# Side-chain changes in a nanobody designed against a prefoldin 5-like protein

The target is a prefoldin 5-like protein from Trypanosomatidae. The site considered here is a helical surface that mixes charged, polar and hydrophobic side chains, and the binder is a nanobody of 118 residues.

Target sequence: MSVNVYQLPIEQLEGLKEQLDNDMRSLGAAYDGLYNGRCRYQDNHDVVDQYRAVCENAAKTEAAQEVLVCMTSSLFVRGTVVPSDKVLVDVGTGYFLEQSMEHAKKYFTSRAAQIKESMDQVEKTIAVKQRQQNQVIDALQQKTLAMQRYREEHGEE

Starting design: EVQLVESGGGLVQPGGSLTLSCAASGSTSTIYIMAWYRQAPGKKRELVAGIRFGGRTKYADSVKGRFTISRDNAKNSVYLQMNSLRAEDTAVYYCAVRLFYSDSRPHWGQGTLVTVSS

Predicted complex (target, then binder):
Amino acid sequence: MSVNVYQLPIEQLEGLKEQLDNDMRSLGAAYDGLYNGRCRYQDNHDVVDQYRAVCENAAKTEAAQEVLVCMTSSLFVRGTVVPSDKVLVDVGTGYFLEQSMEHAKKYFTSRAAQIKESMDQVEKTIAVKQRQQNQVIDALQQKTLAMQRYREEHGEE
Amino acid sequence: EVQLVESGGGLVQPGGSLTLSCAASGSTSTIYIMAWYRQAPGKKRELVAGIRFGGRTKYADSVKGRFTISRDNAKNSVYLQMNSLRAEDTAVYYCAVRLFYSDSRPHWGQGTLVTVSS
């Protein structure tokens, strides 16, 4: 890390490039997971508002909101949504917690914020690795040019 | 600052093919998402295809099987291969990128016109 990459031989630079490429792939996969997770919690927050609208419409019209209940991939039955001011939230490990719509939205917002903090940490690591990767690529290009000049000066025969 | 240069737009006959390209410059940050959007006259801008740093892709239903997105991380470039073009594919196509940081907003190109007509 504290070594001058421009002093390293090509073989060591190629090994370092491979390690940095692997590190970046791993960090990218971790970031994908966090990005998708944050999006899910933000979407869940919005879906609570959609459900509220369904419940309000059902109350106004006194008409049950019909849904199809999947029994198998080829068999469905009609069901209805029973209006409620509460929802069930999977808070992890298969445990469901009944919450008001407002508390569920606060839970989803809080979880999205926690994921954002983790994304910020991964982002900082990516930035450091990217700088190292750029230095190694530049060093390899310089070594390649120097090798080409040596061959030109000594003639290949 | 990230600058985006689109190229490859033009006039093409129905059933034809076209390759769009977009090169990003002016930033040393790794680009997380590269994408193509399009906007036809009188319509809202819509996602056509996107590709993440690790290679995961997403396509609009209207272009699946006809369009292919790819990227070259070393060149910070994204490509859209458009095959079996139809009149409804006529639009201004915009390159968009999102950097690796949690609140990065998209950076947009100026667009390239694709016209599919006889």
């Amino acid at each position: 890390m504290s070594v001058n990459v421009y002093q390293l031989p090509i073989e060591q630079l190629e090994g370092l490039k491979e390690q940095l490429d692997n590190d970046m792939r791993s960090l990218g996969a971790a970031y994908d997971g966090l990005y998708n997770g944050r999006c899910r919690y933000q979407d869940n927050h919005d879906v609570v508002d959609q459900y509220r609208a369904v419940c309000e419409n059902a109350a106004k019209t006194e008409a049950a909101q019909e849904v199809l209940v999947c029994m198998t991939s080829s068999l469905f039955v009609r069901g209805t949504v029973v209006p409620s001011d509460k929802v069930l939230v999977d808070v992890g490990t298969g445990y469901f917690l009944e919450q008001s719509m407002e508390h569920a939205k606060k839970y989803f917002t809080s979880r999205a914020a926690q994921i954002k903090e983790s994304m910020d940490q991964v982002e900082k690591t990516i930035a450091v690795k990217q700088r190292q990767q750029n230095q190694v690529i530049d060093a390899l290009q310089q070594k390649t040019l120097a090798m080409q000049r040596y061959r030109e000066e000594h003639g290949e025969e | 600052e990230v600058q985006l240069v689109e190229s490859g737009g033009g006039l093409v006959q129905p059933g034809g093919s076209l390759t769009l390209s977009c090169a990003a410059s002016g930033s040393t940050s790794t680009i997380y998402i590269m994408a193509w959007y399009r906007q036809a006259p009188g319509k809202k801008r819509e996602l056509v295809a996107g590709i993440r740093f690790g290679g995961r892709t997403k396509y609009a239903d209207s272009v699946k099987g006809r369009f292919t997105i790819s990227r070259d991380n070393a060149k910070n470039s994204v490509y859209l291969q458009m095959n079996s073009l139809r009149a409804e594919d006529t639009a201004v196509y915009y390159c968009a990128v999102r950097l690796f940081y949690s609140d990065s907003r998209p950076h947009w190109g100026q667009g390239t016109l694709v016209t599919v007509s006889s």

Residues are numbered sequentially along each chain, not by an antibody scheme. The site draws on two stretches of the target, M24 to R38 and K116 to Q130. Every structure and binding outcome described here is computed, not measured.

(1) The first change is Y32→R in the binder's CDR1. The starting design cannot be placed reliably on the target, so the tyrosine's contacts are unknown. Our model estimates that the change diminishes binding. The variant has no reliable placement either, leaving no contacts to explain the result.

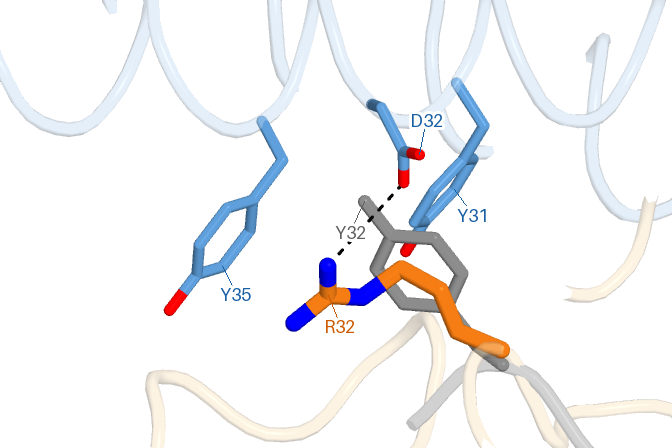
Binder change Y32→R, with the old side chain in gray, the new one in orange and target Y31, D32 and Y35 in blue. In every panel, a dashed line is a polar contact in that particular model; a bond that most other predictions lack is treated as absent in the text.

(2) Y32→F + D103→Y removes a hydroxyl from CDR1 and replaces an acid in CDR3 with a ring, both at positions without known partners. After these changes, the binder is predicted to hold the target more loosely than the starting design does. Its position remains uncertain, and neither change can be blamed alone.

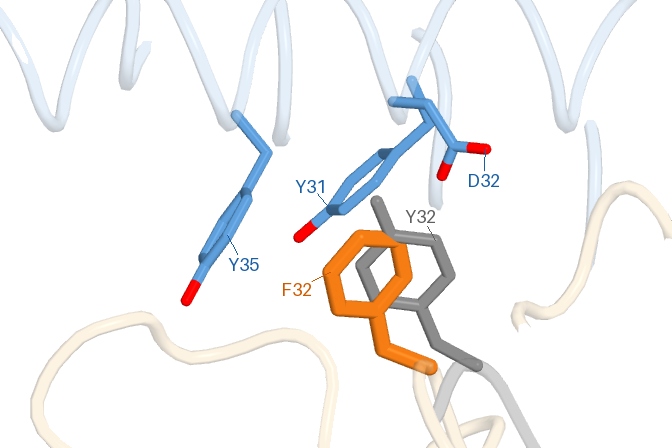
Binder change Y32→F, with target Y31, D32 and Y35.

(3) Y32→P replaces the same binder tyrosine with proline. The predicted grip on the target loosens. Again no dependable arrangement emerges. Proline removes the aromatic ring and restricts the backbone, and either could be responsible.

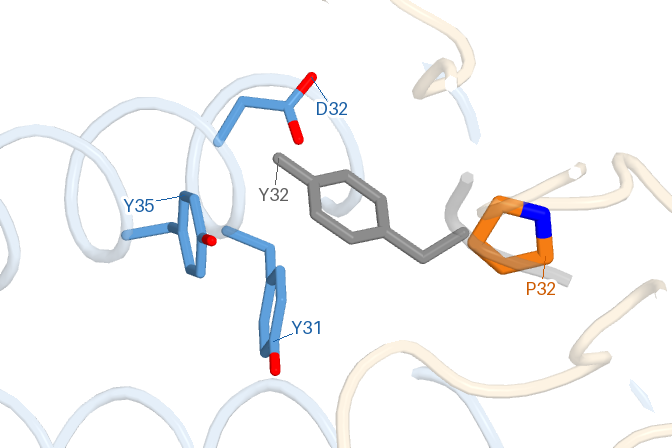
Binder change Y32→P, with target Y31, D32 and Y35.

(4) D103→S exchanges the CDR3 aspartate, its contacts still undefined, for a small neutral residue. The result is likely a poorer binder than the starting design. The charge may be useful, but the complex is too uncertain to show why.

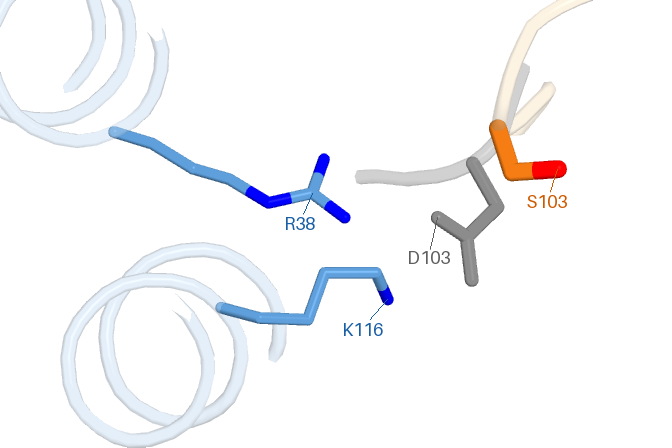
Binder change D103→S, with target R38 and K116.

(5) F53→H + S102→G makes a CDR2 ring more polar and removes a CDR3 side chain, neither with an assigned contact. The net prediction is poorer binding. With no settled geometry, the two effects cannot be separated, and the starting design remains the best design so far.

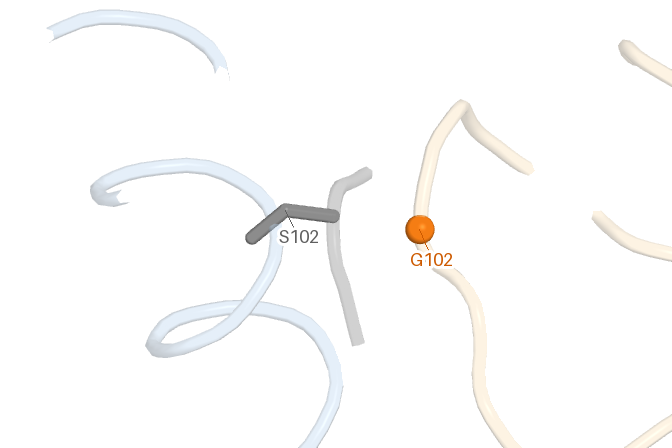
Binder change S102→G, with the old binder laid onto the new pose and no target residue near enough to draw.

(6) F53→W + G54→S enlarges the CDR2 ring and gives its neighbour a hydroxyl, again where the old contacts are unknown. Relative to the starting design, the pair strengthens the predicted association, and both changes are carried forward. The binder now takes a defined position, with W53 against target M24 and G28, and S54 hydrogen-bonded to target D32. A glycine leaves room on a helix surface that may suit a broad ring, while a hydroxyl is a natural partner for a carboxylate. Either change, or both, could account for the gain.

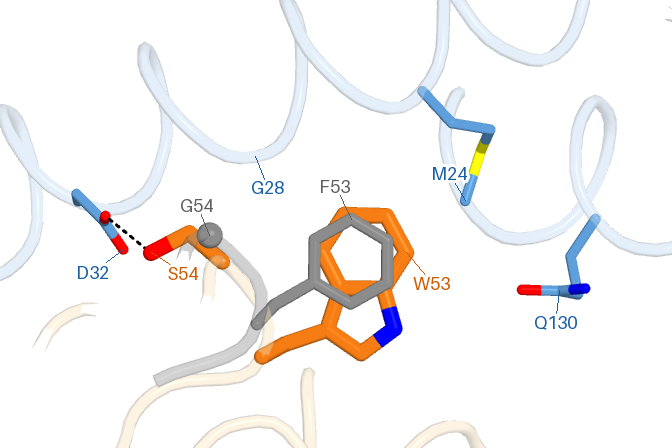
Binder changes F53→W + G54→S, with target M24, G28, D32 and Q130.

(7) R98→K + S102→K places two lysines in CDR3. Binder R98 rests on target Y35, while S102 hydrogen-bonds to target D120 and makes backbone hydrogen bonds with R38 and E123. Our model estimates that the pair greatly diminishes binding. The binder loses its defined position. Lysine might seem suited to the nearby acids, but it may be too long to replace serine, and the loss of arginine could matter as much.

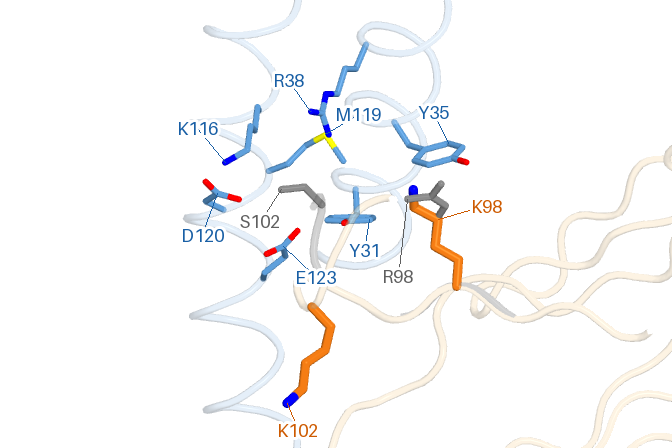
Binder changes R98→K + S102→K laid onto the earlier design's pose, with target residues including Y35, R38, D120 and E123.

(8) R52→I + W53→N alters adjacent CDR2 residues. Binder R52 forms a salt bridge with target D32, hydrogen-bonds to that residue's backbone and to N36, and lies against Y35. Binder W53 covers target M24 and G28. After these changes, the binder is expected to hold on far more loosely than the best design so far does. No reliable complex results. Isoleucine cannot supply arginine's polar bonds and asparagine offers little hydrophobic surface, so both plausibly contribute.

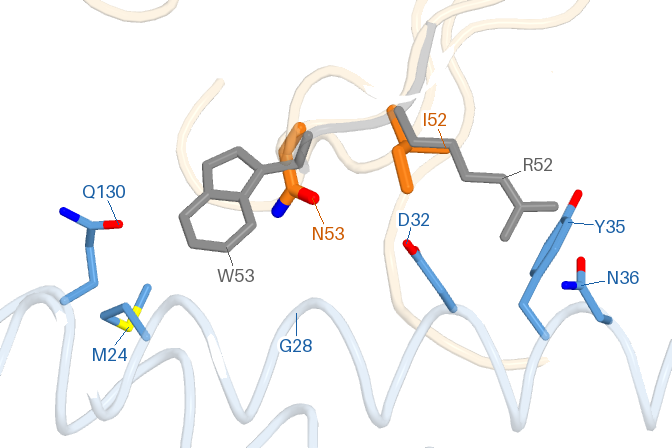
Binder changes R52→I + W53→N laid onto the earlier design's pose, with target M24, G28, D32, Y35, N36 and Q130.

(9) W53→Y substitutes a smaller aromatic residue for the tryptophan lying on target M24 and G28. The modelled grip tightens, and this variant becomes the best design so far. Binder Y53 keeps the contact with target M24 but not with G28. A smaller ring with a polar tip may fit this spot more comfortably, although the contacts alone do not explain the gain.

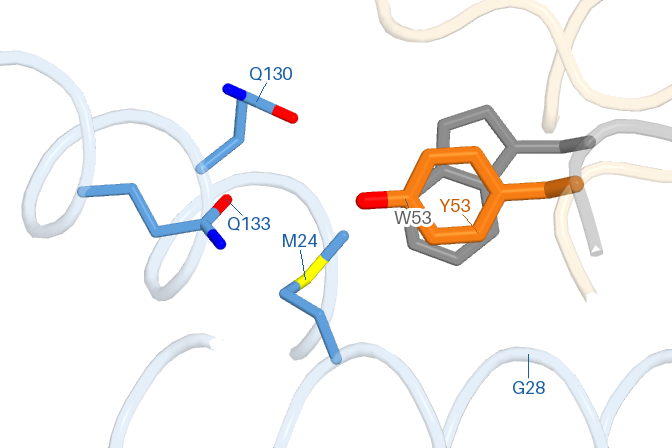
Binder change W53→Y, with target M24, G28, Q130 and Q133.

(10) I33→F enlarges a CDR1 residue that sits against target Y35. This is likely a much poorer binder than the best design so far. F33 finds no consistent partner, binder Y32 no longer leans on target D32 and Y35, and binder S102 loses its backbone hydrogen bond with target R38. The ring is probably too bulky for the space and disturbs the surrounding interface.

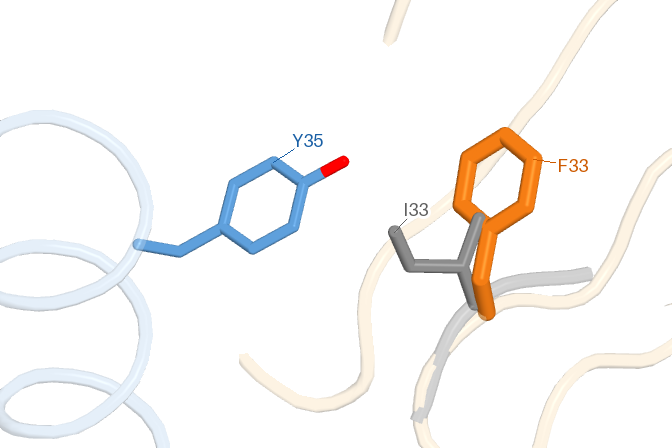
Binder change I33→F, with target Y35.

(11) Y101→I replaces a CDR3 tyrosine that only grazes target Y31 and E123. The computed verdict is much poorer binding. The variant cannot be placed with any certainty. Such light contacts do not explain so large a loss, which may instead reflect how a hydrophobic, β-branched residue affects the shape of the loop.

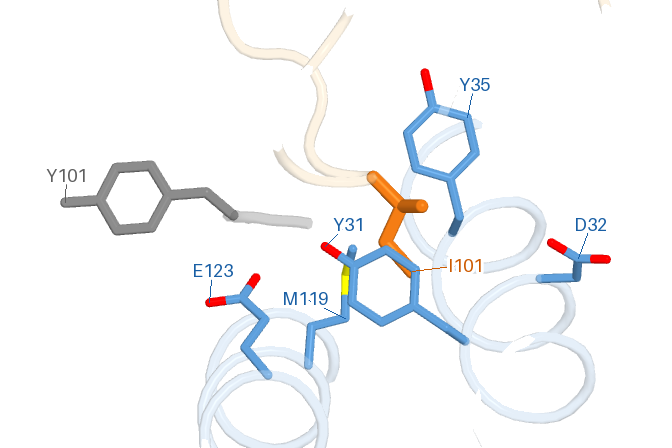
Binder change Y101→I laid onto the earlier design's pose, with target Y31, D32, Y35, M119 and E123.

(12) Y32→K removes a binder ring that nestles against target Y31, D32 and Y35 and hydrogen-bonds to D32. Relative to the best design so far, the change greatly weakens the predicted association. No trustworthy placement remains. A positive charge near target D32 apparently cannot replace the ring and its hydroxyl, in keeping with the earlier result for arginine.

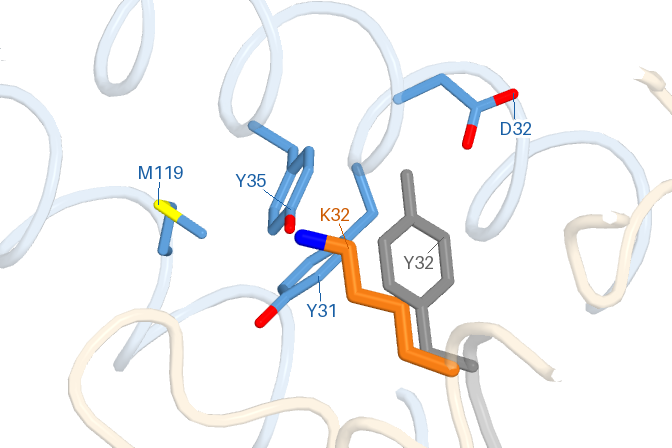
Binder change Y32→K laid onto the earlier design's pose, with target Y31, D32, Y35 and M119.

(13) Y101→N puts a small amide in place of the tyrosine that brushes target Y31 and E123. Our model estimates that it boosts binding, and the change is kept. N101 touches the same residues just as lightly, but its neighbours' contacts shift. Binder S102 gains a hydrogen bond to target E123 and loses the backbone bond with R38, while binder D103 comes close to the like charge of target D120. Since isoleucine fares badly here, merely removing the ring is unlikely to be the reason. Asparagine may instead favor a loop shape that fits better overall.

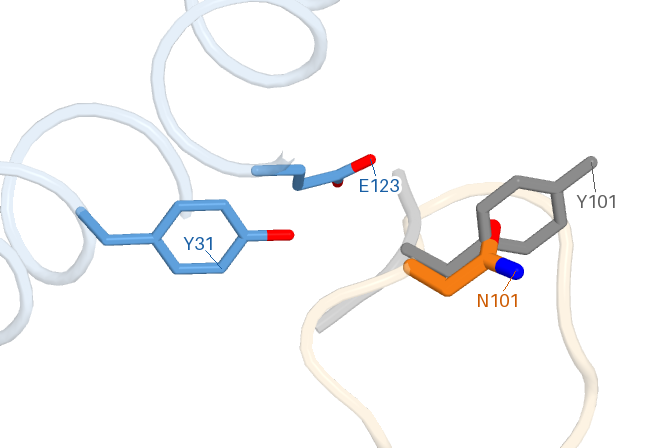
Binder change Y101→N, with target Y31 and E123.

(14) T30→I removes the hydroxyl from a CDR1 residue that contacts target M24 and makes both side-chain and backbone hydrogen bonds with Q130. After this change, the binder is predicted to hold on about as tightly as the best design so far does, and threonine is retained. I30 rests against target Q130 without those bonds, and binder S102 regains its backbone bond with target R38. The gains and losses may roughly cancel.

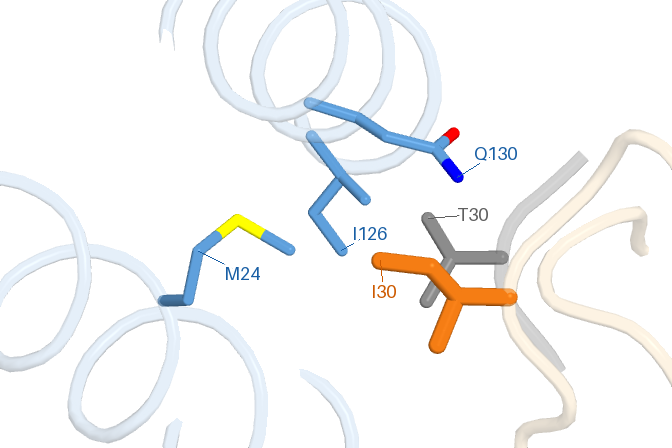
Binder change T30→I, with target M24, I126 and Q130.

(15) Y32→V + S102→Y takes a ring from CDR1 and adds one to CDR3. Binder Y32 engages target Y31, D32 and Y35, and binder S102 hydrogen-bonds to target D120 and E123. The predicted grip loosens sharply. The binder no longer has a clear position. Lost packing at 32 and crowding at 102 are both plausible causes, which this variant cannot separate.

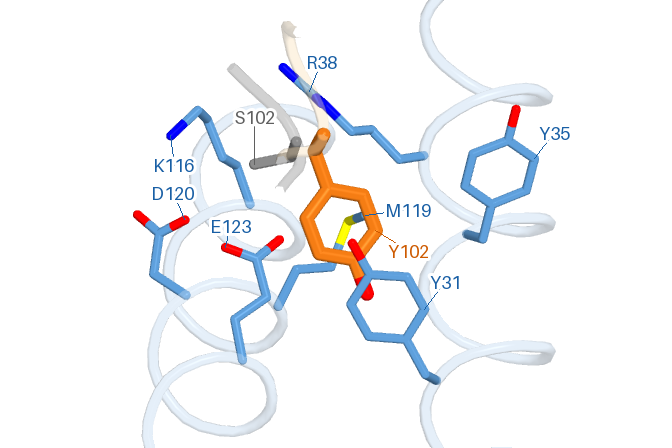
Binder change S102→Y laid onto the earlier design's pose, with target residues including R38, K116, D120 and E123.

The best design overall is variant 13, which differs from the start by F53→Y + G54→S + Y101→N. It is predicted to bind far better than the starting design, with moderate confidence in the modelled interface.

Final design: EVQLVESGGGLVQPGGSLTLSCAASGSTSTIYIMAWYRQAPGKKRELVAGIRYSGRTKYADSVKGRFTISRDNAKNSVYLQMNSLRAEDTAVYYCAVRLFNSDSRPHWGQGTLVTVSS

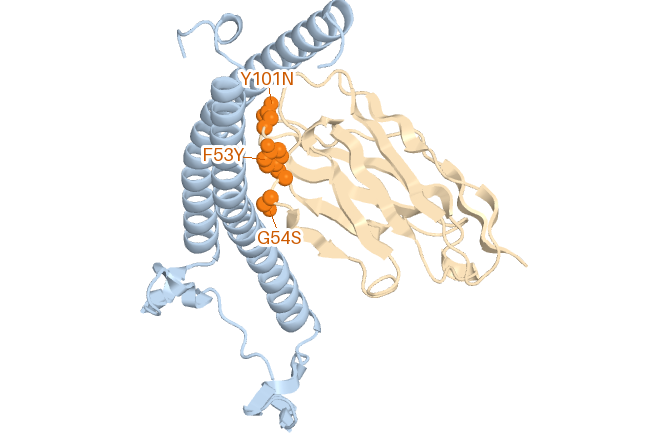
The whole final complex, with the target in pale blue, the binder in pale orange and the side chains that differ from the start as orange spheres.

The predictions favor a binder that gathers around target Y31, D32 and Y35. In CDR1, this means a tyrosine at 32 for both packing and hydrogen bonding, and a compact hydrophobic residue, isoleucine, at 33. Binder position 30, beside target Q130, accepts threonine or isoleucine. In CDR2, the favored arrangement has an arginine at 52 and a serine at 54 engaging target D32, although neither is varied alone. Between them, an aromatic residue at 53 meets target M24, with tyrosine preferred to tryptophan.

In CDR3, the unvaried F100 lies on target G28, Y31 and I126. The predictions favor asparagine at 101 despite its slight contact, a small hydrogen-bonding serine at 102 facing target D120 and E123, and an aspartate at 103, which forms a salt bridge with target K116. They argue against replacing binder Y32, enlarging 33 to phenylalanine or placing isoleucine at 101. Less directly, because the evidence comes from paired changes, they also disfavor losing binder R52 or putting a long or bulky side chain at 102.